Recognition of an acyl carrier protein by a nanobody

A tryptophan, set in a helix among nonpolar and acidic side chains, marked the site on this acyl carrier protein from Bacteroidota. None of the binders was made or tested; all structures and binding effects were predicted.

Target sequence: MENKTNQRTLYKVLRKTGVRRDRIKLEASFTDDLNFDQVDWALFVFYLEGLFKIQLEDQEITELSLVNDTLEIVNKRTKVEFS

Starting nanobody: EVQLVESGGGQVETGGSLRLSCQASGSSFSKYAMAWFRQRPGKEREFVATINAKGTSITYGSSVKGRFTISRDNAKSTVYLQMNSLKPEDTAVYYCYAFRNRAFSWGQGTQVTVSS

Structure prediction before any mutation:
């Protein structure tokens, strides 16, 4: 139960970015498995911040490698925001 | 770091055309992906069009495909949005967006108003 809503929202972010449903997995690499180019990254960051209502630091975005890395970040942010 | 200034907004009748410009300053423009987003009254900001640094990869939002054209002139550090066949639902603040190395910048926006 803990992160399933965030996972569903993250998968929606990926679909809005243009990733096919059958390629979306937590272990997928943005560059190696999903073939993100410059446009894909721009859209992904836009939809990620919009759907989660967060603002990521540039360093956090630069460090993203796997889809799961993103899920870890949003899980931390959404729990802190309920204070 | 790049600073963006939009221009070319204004009021136009349904069926008309406008061309928006976004002038970039600060960093090397030719290395940025550029995009246009818009925020219609009472709505969240939505994707309009994007173009990669080389100009070889372009994507449009479904509501503007076939009517709007994004282009860039790297020598002038400028991205354009040619808007044709305008409809009242295209009324929005249009924002320029630059993306490089997973960092981004927004312009302050330019108002487009399409009247009946």
């Amino acid at each position: 139960m803990e992160n399933k809503t965030n996972q569903r929202t993250l998968y929606k972010v990926l679909r809005k970015t243009g990733v096919r449903r059958d390629r979306i997995k937590l272990e997928a690499s943005f560059t190696d498995d999903l073939n993100f180019d410059q446009v894909d990254w721009a859209l992904f960051v836009f939809y990620l911040e919009g759907l989660f209502k967060i603002q990521l630091e540039d360093q956090e975005i630069t460090e993203l490698s796997l889809v799961n890395d993103t899920l870890e970040i949003v899980n931390k942010r959404t729990k802190v925001e309920f204070s | 770091e790049v600073q963006l200034v939009e221009s070319g907004g204004g009021q136009v009748e349904t069926g008309g055309s406008l061309r928006l410009s976004c002038q970039a300053s600060g960093s090397s423009f030719s290395k940025y992906a550029m995009a246009w987003f818009r925020q219609r009254p009472g709505k969240e900001r939505e994707f309009v069009a994007t173009i990669n640094a080389k100009g070889t990869s372009i994507t449009y939002g479904s509501s503007v495909k076939g009517r709007f054209t994004i282009s860039r002139d790297n020598a002038k550090s400028t991205v354009y949005l040619q808007m044709n066949s305008l409809k009242p639902e295209d009324t929005a603040v249009y924002y320029c967006y630059a993306f490089r190395n997973r960092a981004f910048s927004w312009g302050q926006g330019t108002q487009v108003t399409v009247s009946s």

Residues were numbered sequentially along each chain, not by an antibody scheme. Initially, the binder's CDR3 loop lay against that tryptophan, target Trp41, while CDR1 and CDR2 met target Gln38 and the framework covered target Leu43 and Phe46. Each step began from the best design so far and was compared with it, and only predicted improvements were kept.

Step 1. N52L and A53T altered CDR2, where Asn52 had grazed target Gln38 and Val39, and Ala53 had made a backbone hydrogen bond to Gln38. The change decreased predicted affinity. No reliable pose emerged, leaving the cause unclear.

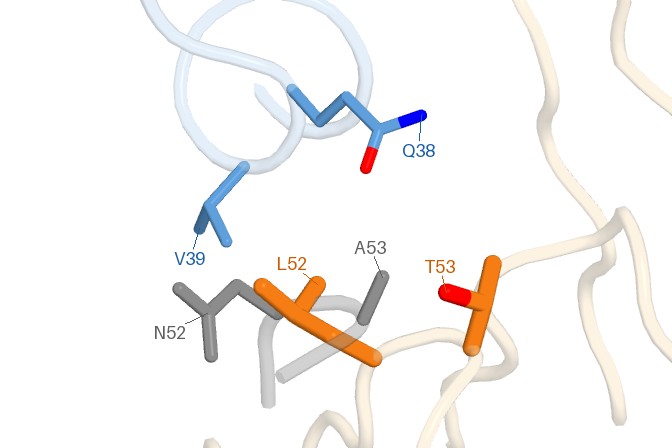
N52L and A53T near target Gln38 and Val39, with old side chains gray, new ones orange and target residues blue. Dashes in these pictures mark polar contacts in a single prediction; some don't hold up in repeat predictions, and the text doesn't count them.

Step 2. A53S replaced the same alanine, and S57R a CDR2 serine that had brushed target Asp37 and Val39. Predicted affinity was about unchanged. Binder Ser53 added a hydrogen bond to target Gln38, while Arg57 met target Val39 and formed salt bridges with Asp37 and Asp40. The cost of taking polar groups out of water may have offset these bonds.

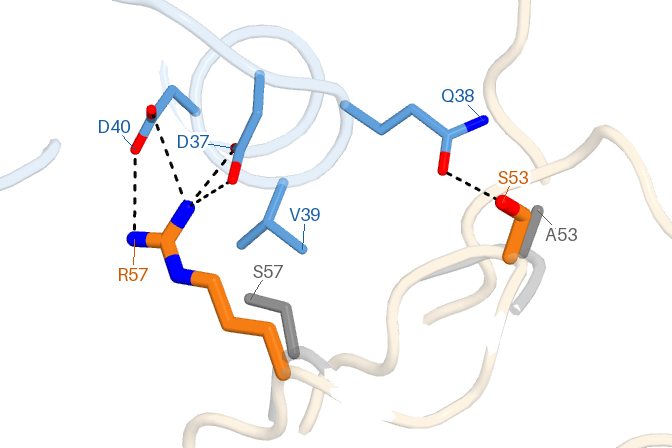
S57R and A53S with target Asp37, Gln38, Val39 and Asp40.

Step 3. Y97W enlarged a CDR3 tyrosine that had rested on target Ala42 and hydrogen-bonded to its backbone. The computed verdict was essentially unchanged binding. The tryptophan kept the packing without the bond, suggesting that the bond contributed little.

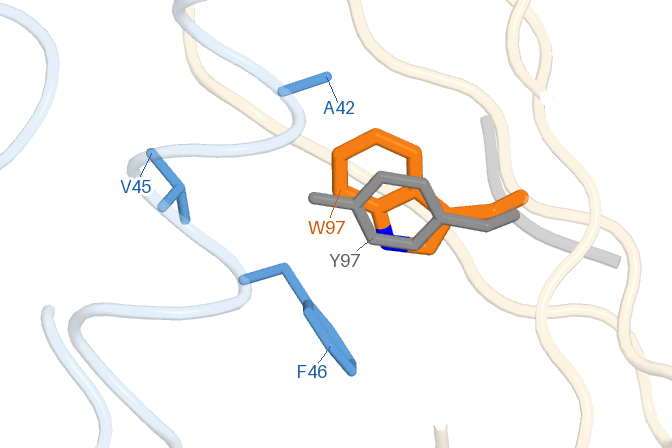
Y97W with target Ala42, Val45 and Phe46.

Step 4. Y32S removed a CDR1 ring that had only skimmed target Gln38. It was predicted to leave binding much the same. Serine made equally faint contact, so the ring probably offered the interface little.

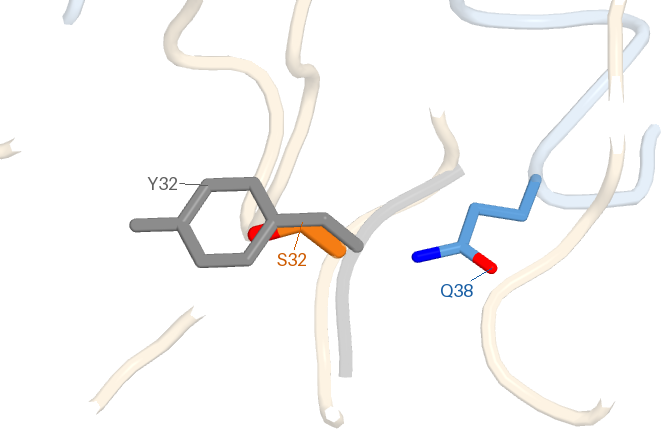
Y32S beside target Gln38.

Step 5. S57R, at the serine near target Asp37 and Val39, returned with R102P in CDR3. Binder Arg102 had lain against target Trp41, Ile61 and Thr62, hydrogen-bonding to the backbone of Thr62 and Leu64. The modelled interaction gained strength, and both mutations were kept. Binder Arg57 paired with target Asp37 and Asp40, Pro102 settled against target Asp58 and Ile61, and binder Thr50 reached target Leu43. Charge pairing and a stiffer loop may both have helped, but this step did not separate them.

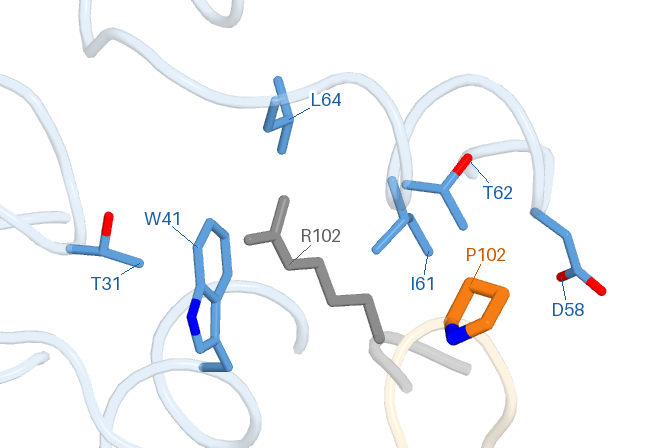
R102P with target Trp41, Asp58, Ile61, Thr62 and Leu64.

Step 6. F99L and F104Y changed two CDR3 rings: Phe99 had covered target Trp41, Ala42 and Val45, and Phe104 target Val45 and Glu49. With both present, the binder's hold was expected to loosen greatly. No dependable pose was found; loss of the central ring at position 99 was a plausible but unproven cause.

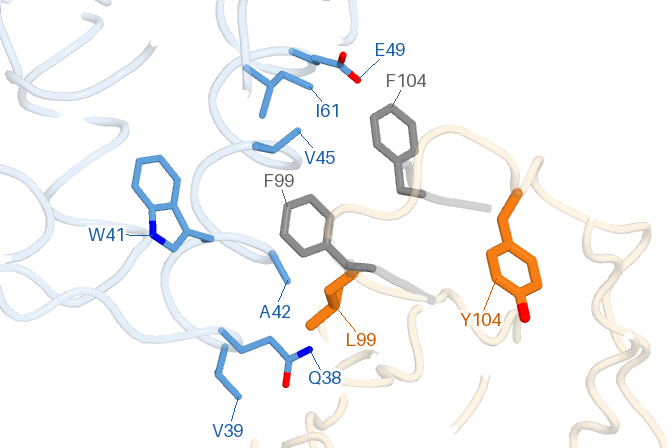
F104Y and F99L laid onto the earlier design's pose, with target Trp41, Ala42, Val45 and Glu49.

Step 7. Y97L and P102M replaced a tyrosine by then scarcely reaching target Ala42 and the proline against target Asp58 and Ile61. The change lowered predicted affinity. Leu97 found no lasting contact, Met102 met target Trp41 and Ile61, and binder Phe104 gained target Ala42 and Phe46. Binder Glu44 lost its salt bridge to target Lys53, hinting at a shifted fit that either mutation could have caused.

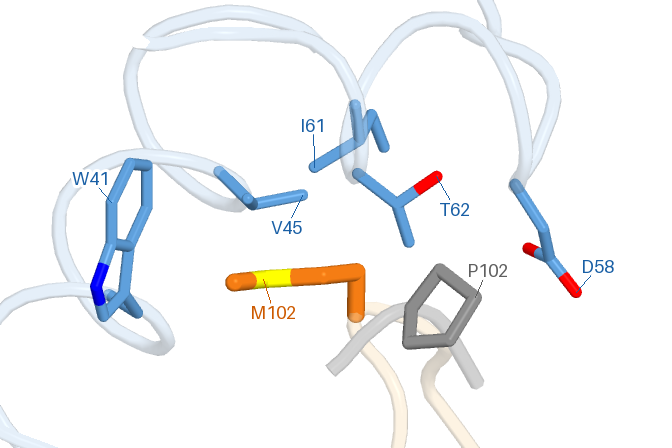
P102M with target Trp41, Asp58 and Ile61.

Step 8. A33L enlarged a CDR1 alanine touching target Gln38, and N101R a CDR3 asparagine at the fringe of target Trp41, Ile61 and Thr62. Predicted affinity improved, and both were retained. Binder Leu33 spanned target Gln38, Val39 and Ala42, although binder Thr50 left target Leu43. Arg101 lay along target Trp41 and Ile61 and hydrogen-bonded to the backbone of Ile61, Thr62 and Leu64. Leucine probably filled spare room, while arginine offered a long stem for packing and a tip suited to backbone carbonyls.

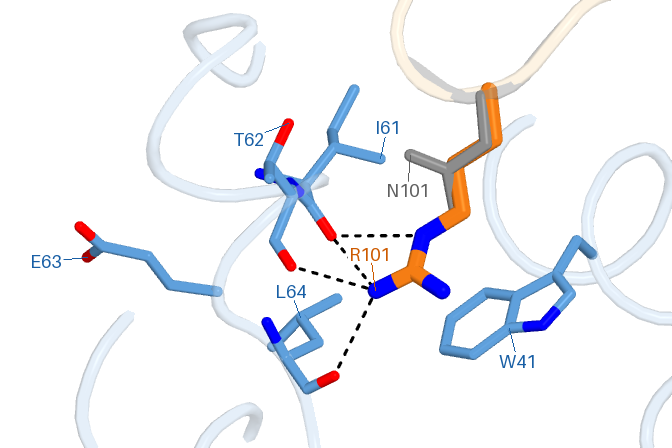
N101R with target Trp41, Ile61, Thr62 and Leu64.

Step 9. P102R restored the original arginine where proline had met target Asp58 and Ile61. The computed verdict was sharply reduced binding. Arg102 touched target Thr62, while binder Arg101 lost its packing against target Trp41 and Ile61 and its bond to the Ile61 backbone. Proline thus appeared to help position its neighbour.

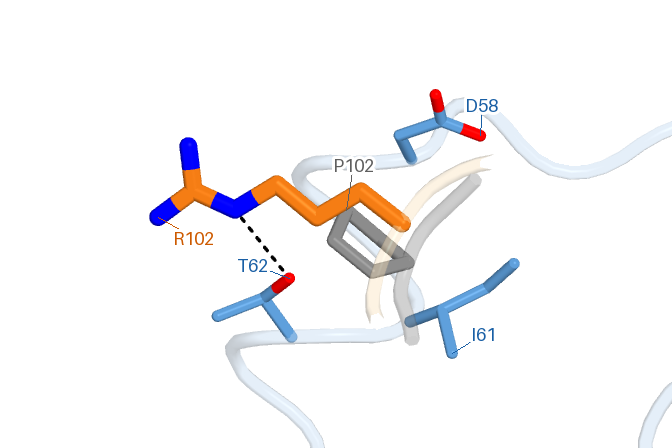
P102R with target Asp58, Ile61 and Thr62.

Step 10. P102L put leucine in place of the same proline against target Asp58 and Ile61. It was predicted to weaken binding greatly. The complex could not be modelled with confidence, but nonpolar character alone seemed unable to replace proline's backbone constraint.

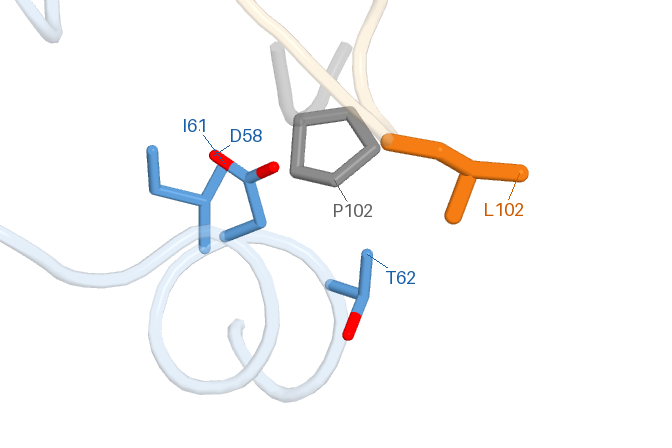
P102L with target Asp58, Ile61 and Thr62.

Step 11. P102I and F104W replaced that proline and a phenylalanine then resting only on target Val45. The modelled interaction lost strength against the best design so far. Ile102 met target Thr62, and Trp104 spread over target Val45, Leu56, Glu57, Asp58 and Ile61. The wider contact either failed to repay the loss of proline or was itself unfavorable.

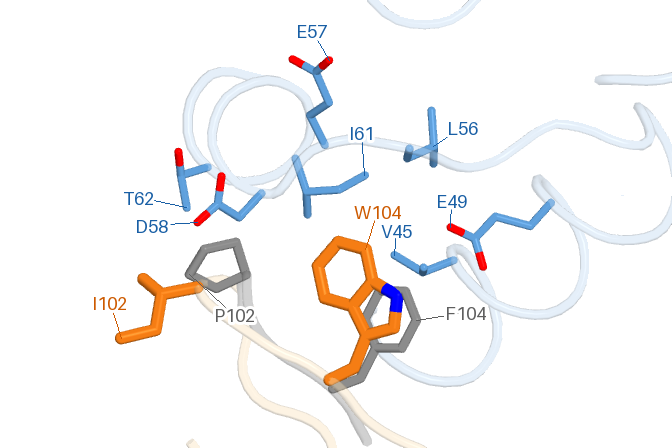
F104W and P102I with target Val45, Leu56, Glu57, Asp58, Ile61 and Thr62.

Step 12. F99Y added a hydroxyl to the ring covering target Trp41, Ala42 and Val45, while P102I again removed the proline. With this pair, the predicted hold loosened severely. No trustworthy pose resulted. Burying a hydroxyl on a nonpolar patch may have compounded the loss of proline.

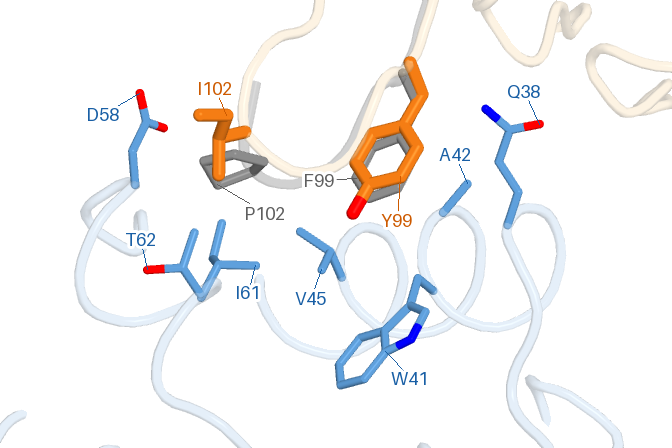
F99Y and P102I with target Trp41, Ala42, Val45, Asp58 and Ile61.

Step 13. R101G removed the side chain linking target Trp41 with the backbone around target Thr62. The change decreased predicted affinity. Glycine made no persistent contact, supporting a contribution from the arginine itself, although added loop flexibility may also have mattered.

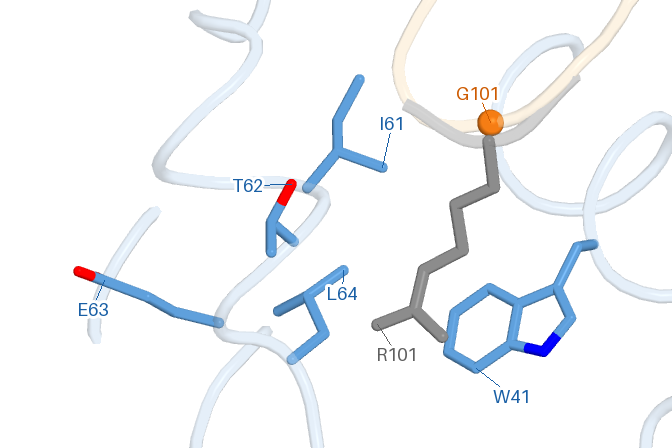
R101G with target Trp41, Ile61, Thr62 and Leu64.

Step 14. L33F and F104L exchanged the leucine over target Gln38, Val39 and Ala42 and the ring on target Val45. Predicted affinity was greatly reduced. Binder Phe33 kept the same partners, whereas Leu104 only grazed target Val45, Glu49 and Ile61. Crowding at the first position or lost packing at the second could have been responsible.

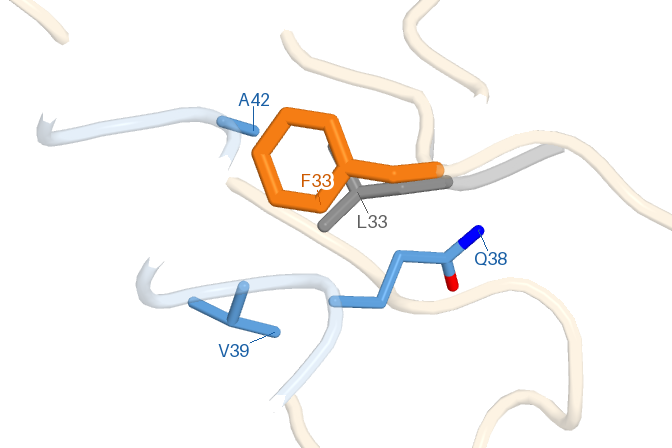
L33F with target Gln38, Val39 and Ala42.

Step 15. R57K and R101W replaced the arginines that had engaged, respectively, target Asp37 and Asp40 and the backbone around target Thr62. The computed verdict was much weaker binding. Binder Lys57 bridged to Asp37 alone; Trp101 covered target Trp41, Ile61 and Thr62 without the hydrogen bonds, and Pro102 gained Thr62. Both sites probably suited arginine's branched tip, which can reach several acceptors, though neither mutation was examined alone.

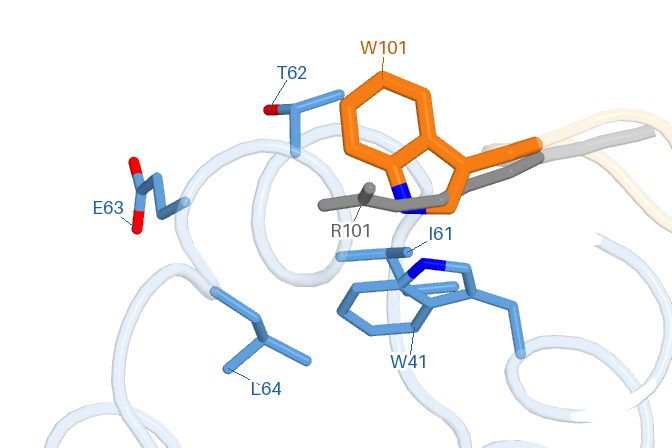
R101W with target Trp41, Ile61, Thr62 and Leu64.

Step 16. F104Y, this time alone, added a hydroxyl to the ring on target Val45. It was predicted to strengthen binding and was kept. Tyr104 retained Val45 and both touched and hydrogen-bonded to target Glu49, although binder Arg45 lost contact with target Phe46. The hydroxyl apparently supplied a polar partner without sacrificing the ring, and the result pointed to F99L as the likely liability in step 6.

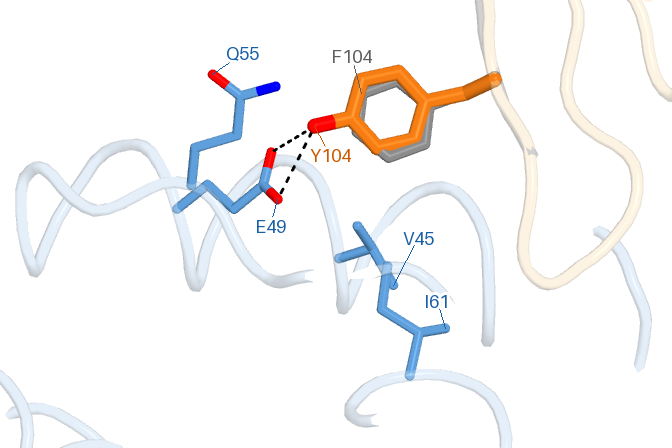
F104Y with target Val45, Glu49, Gln55 and Ile61.

Step 17. R100S and P102R replaced a CDR3 arginine without stable target contact and the proline lying against target Asp58, Ile61 and Thr62. The modelled interaction lost strength. Ser100 also found no partner, Arg102 merely brushed target Asp58 and Thr62, and Tyr104 gained target Ile61. As in step 9, losing proline was the likely cause.

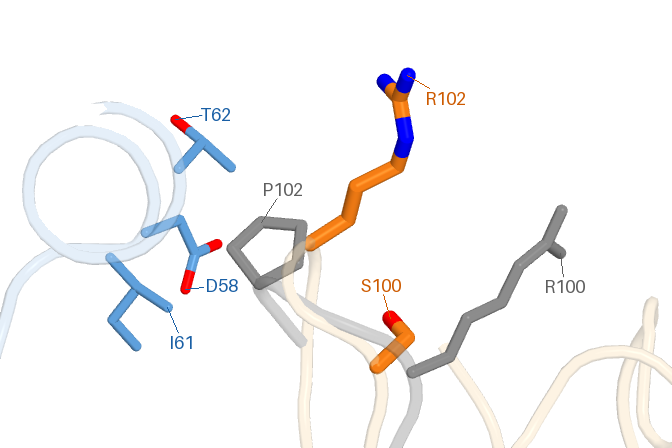
P102R and R100S with target Asp58, Ile61 and Thr62.

The best design overall came from step 16 and carried A33L, S57R, N101R, R102P and F104Y. It was predicted to bind far better than the starting nanobody, with a confidently modelled interface.

Final sequence: EVQLVESGGGQVETGGSLRLSCQASGSSFSKYLMAWFRQRPGKEREFVATINAKGTRITYGSSVKGRFTISRDNAKSTVYLQMNSLKPEDTAVYYCYAFRRPAYSWGQGTQVTVSS

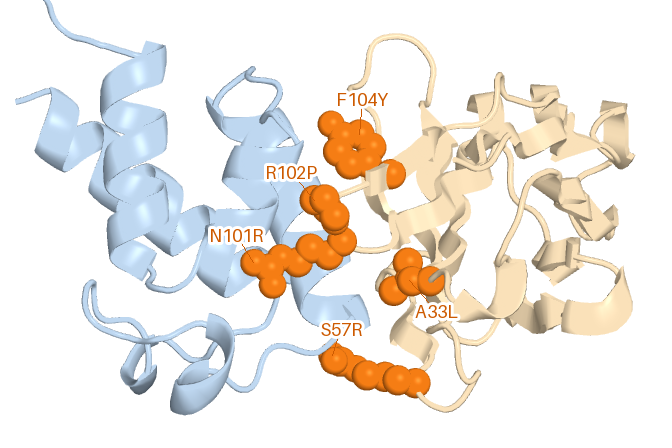
The final complex, with the target pale blue, the binder pale orange and side chains that differ from the start as orange spheres.

The predictions favored nonpolar cover for the target helix: binder Leu33 over target Val39 and Ala42, and Phe99 over target Trp41, Ala42 and Val45. The binder's framework rings Phe37, Phe47 and Trp106 covered target Leu43 and Phe46, supported by backbone bonds from binder Lys31 and Ala53 to target Gln38 and a salt bridge from binder Glu44 to target Lys53. Around this core, the preferred binder residues were Arg57 for target Asp37 and Asp40, Arg101 for target Trp41 and the nearby backbone, Pro102 beside it, and Tyr104 for target Val45 and Glu49.

The predictions disfavored replacing binder Pro102 or stripping the side chain from Arg101. On the weaker evidence of paired mutations, they also disfavored leucine or tyrosine at binder position 99, leucine or tryptophan at 104, phenylalanine at 33, lysine at 57 and tryptophan at 101. Extra bulk or additional contacts alone did not ensure better predicted binding.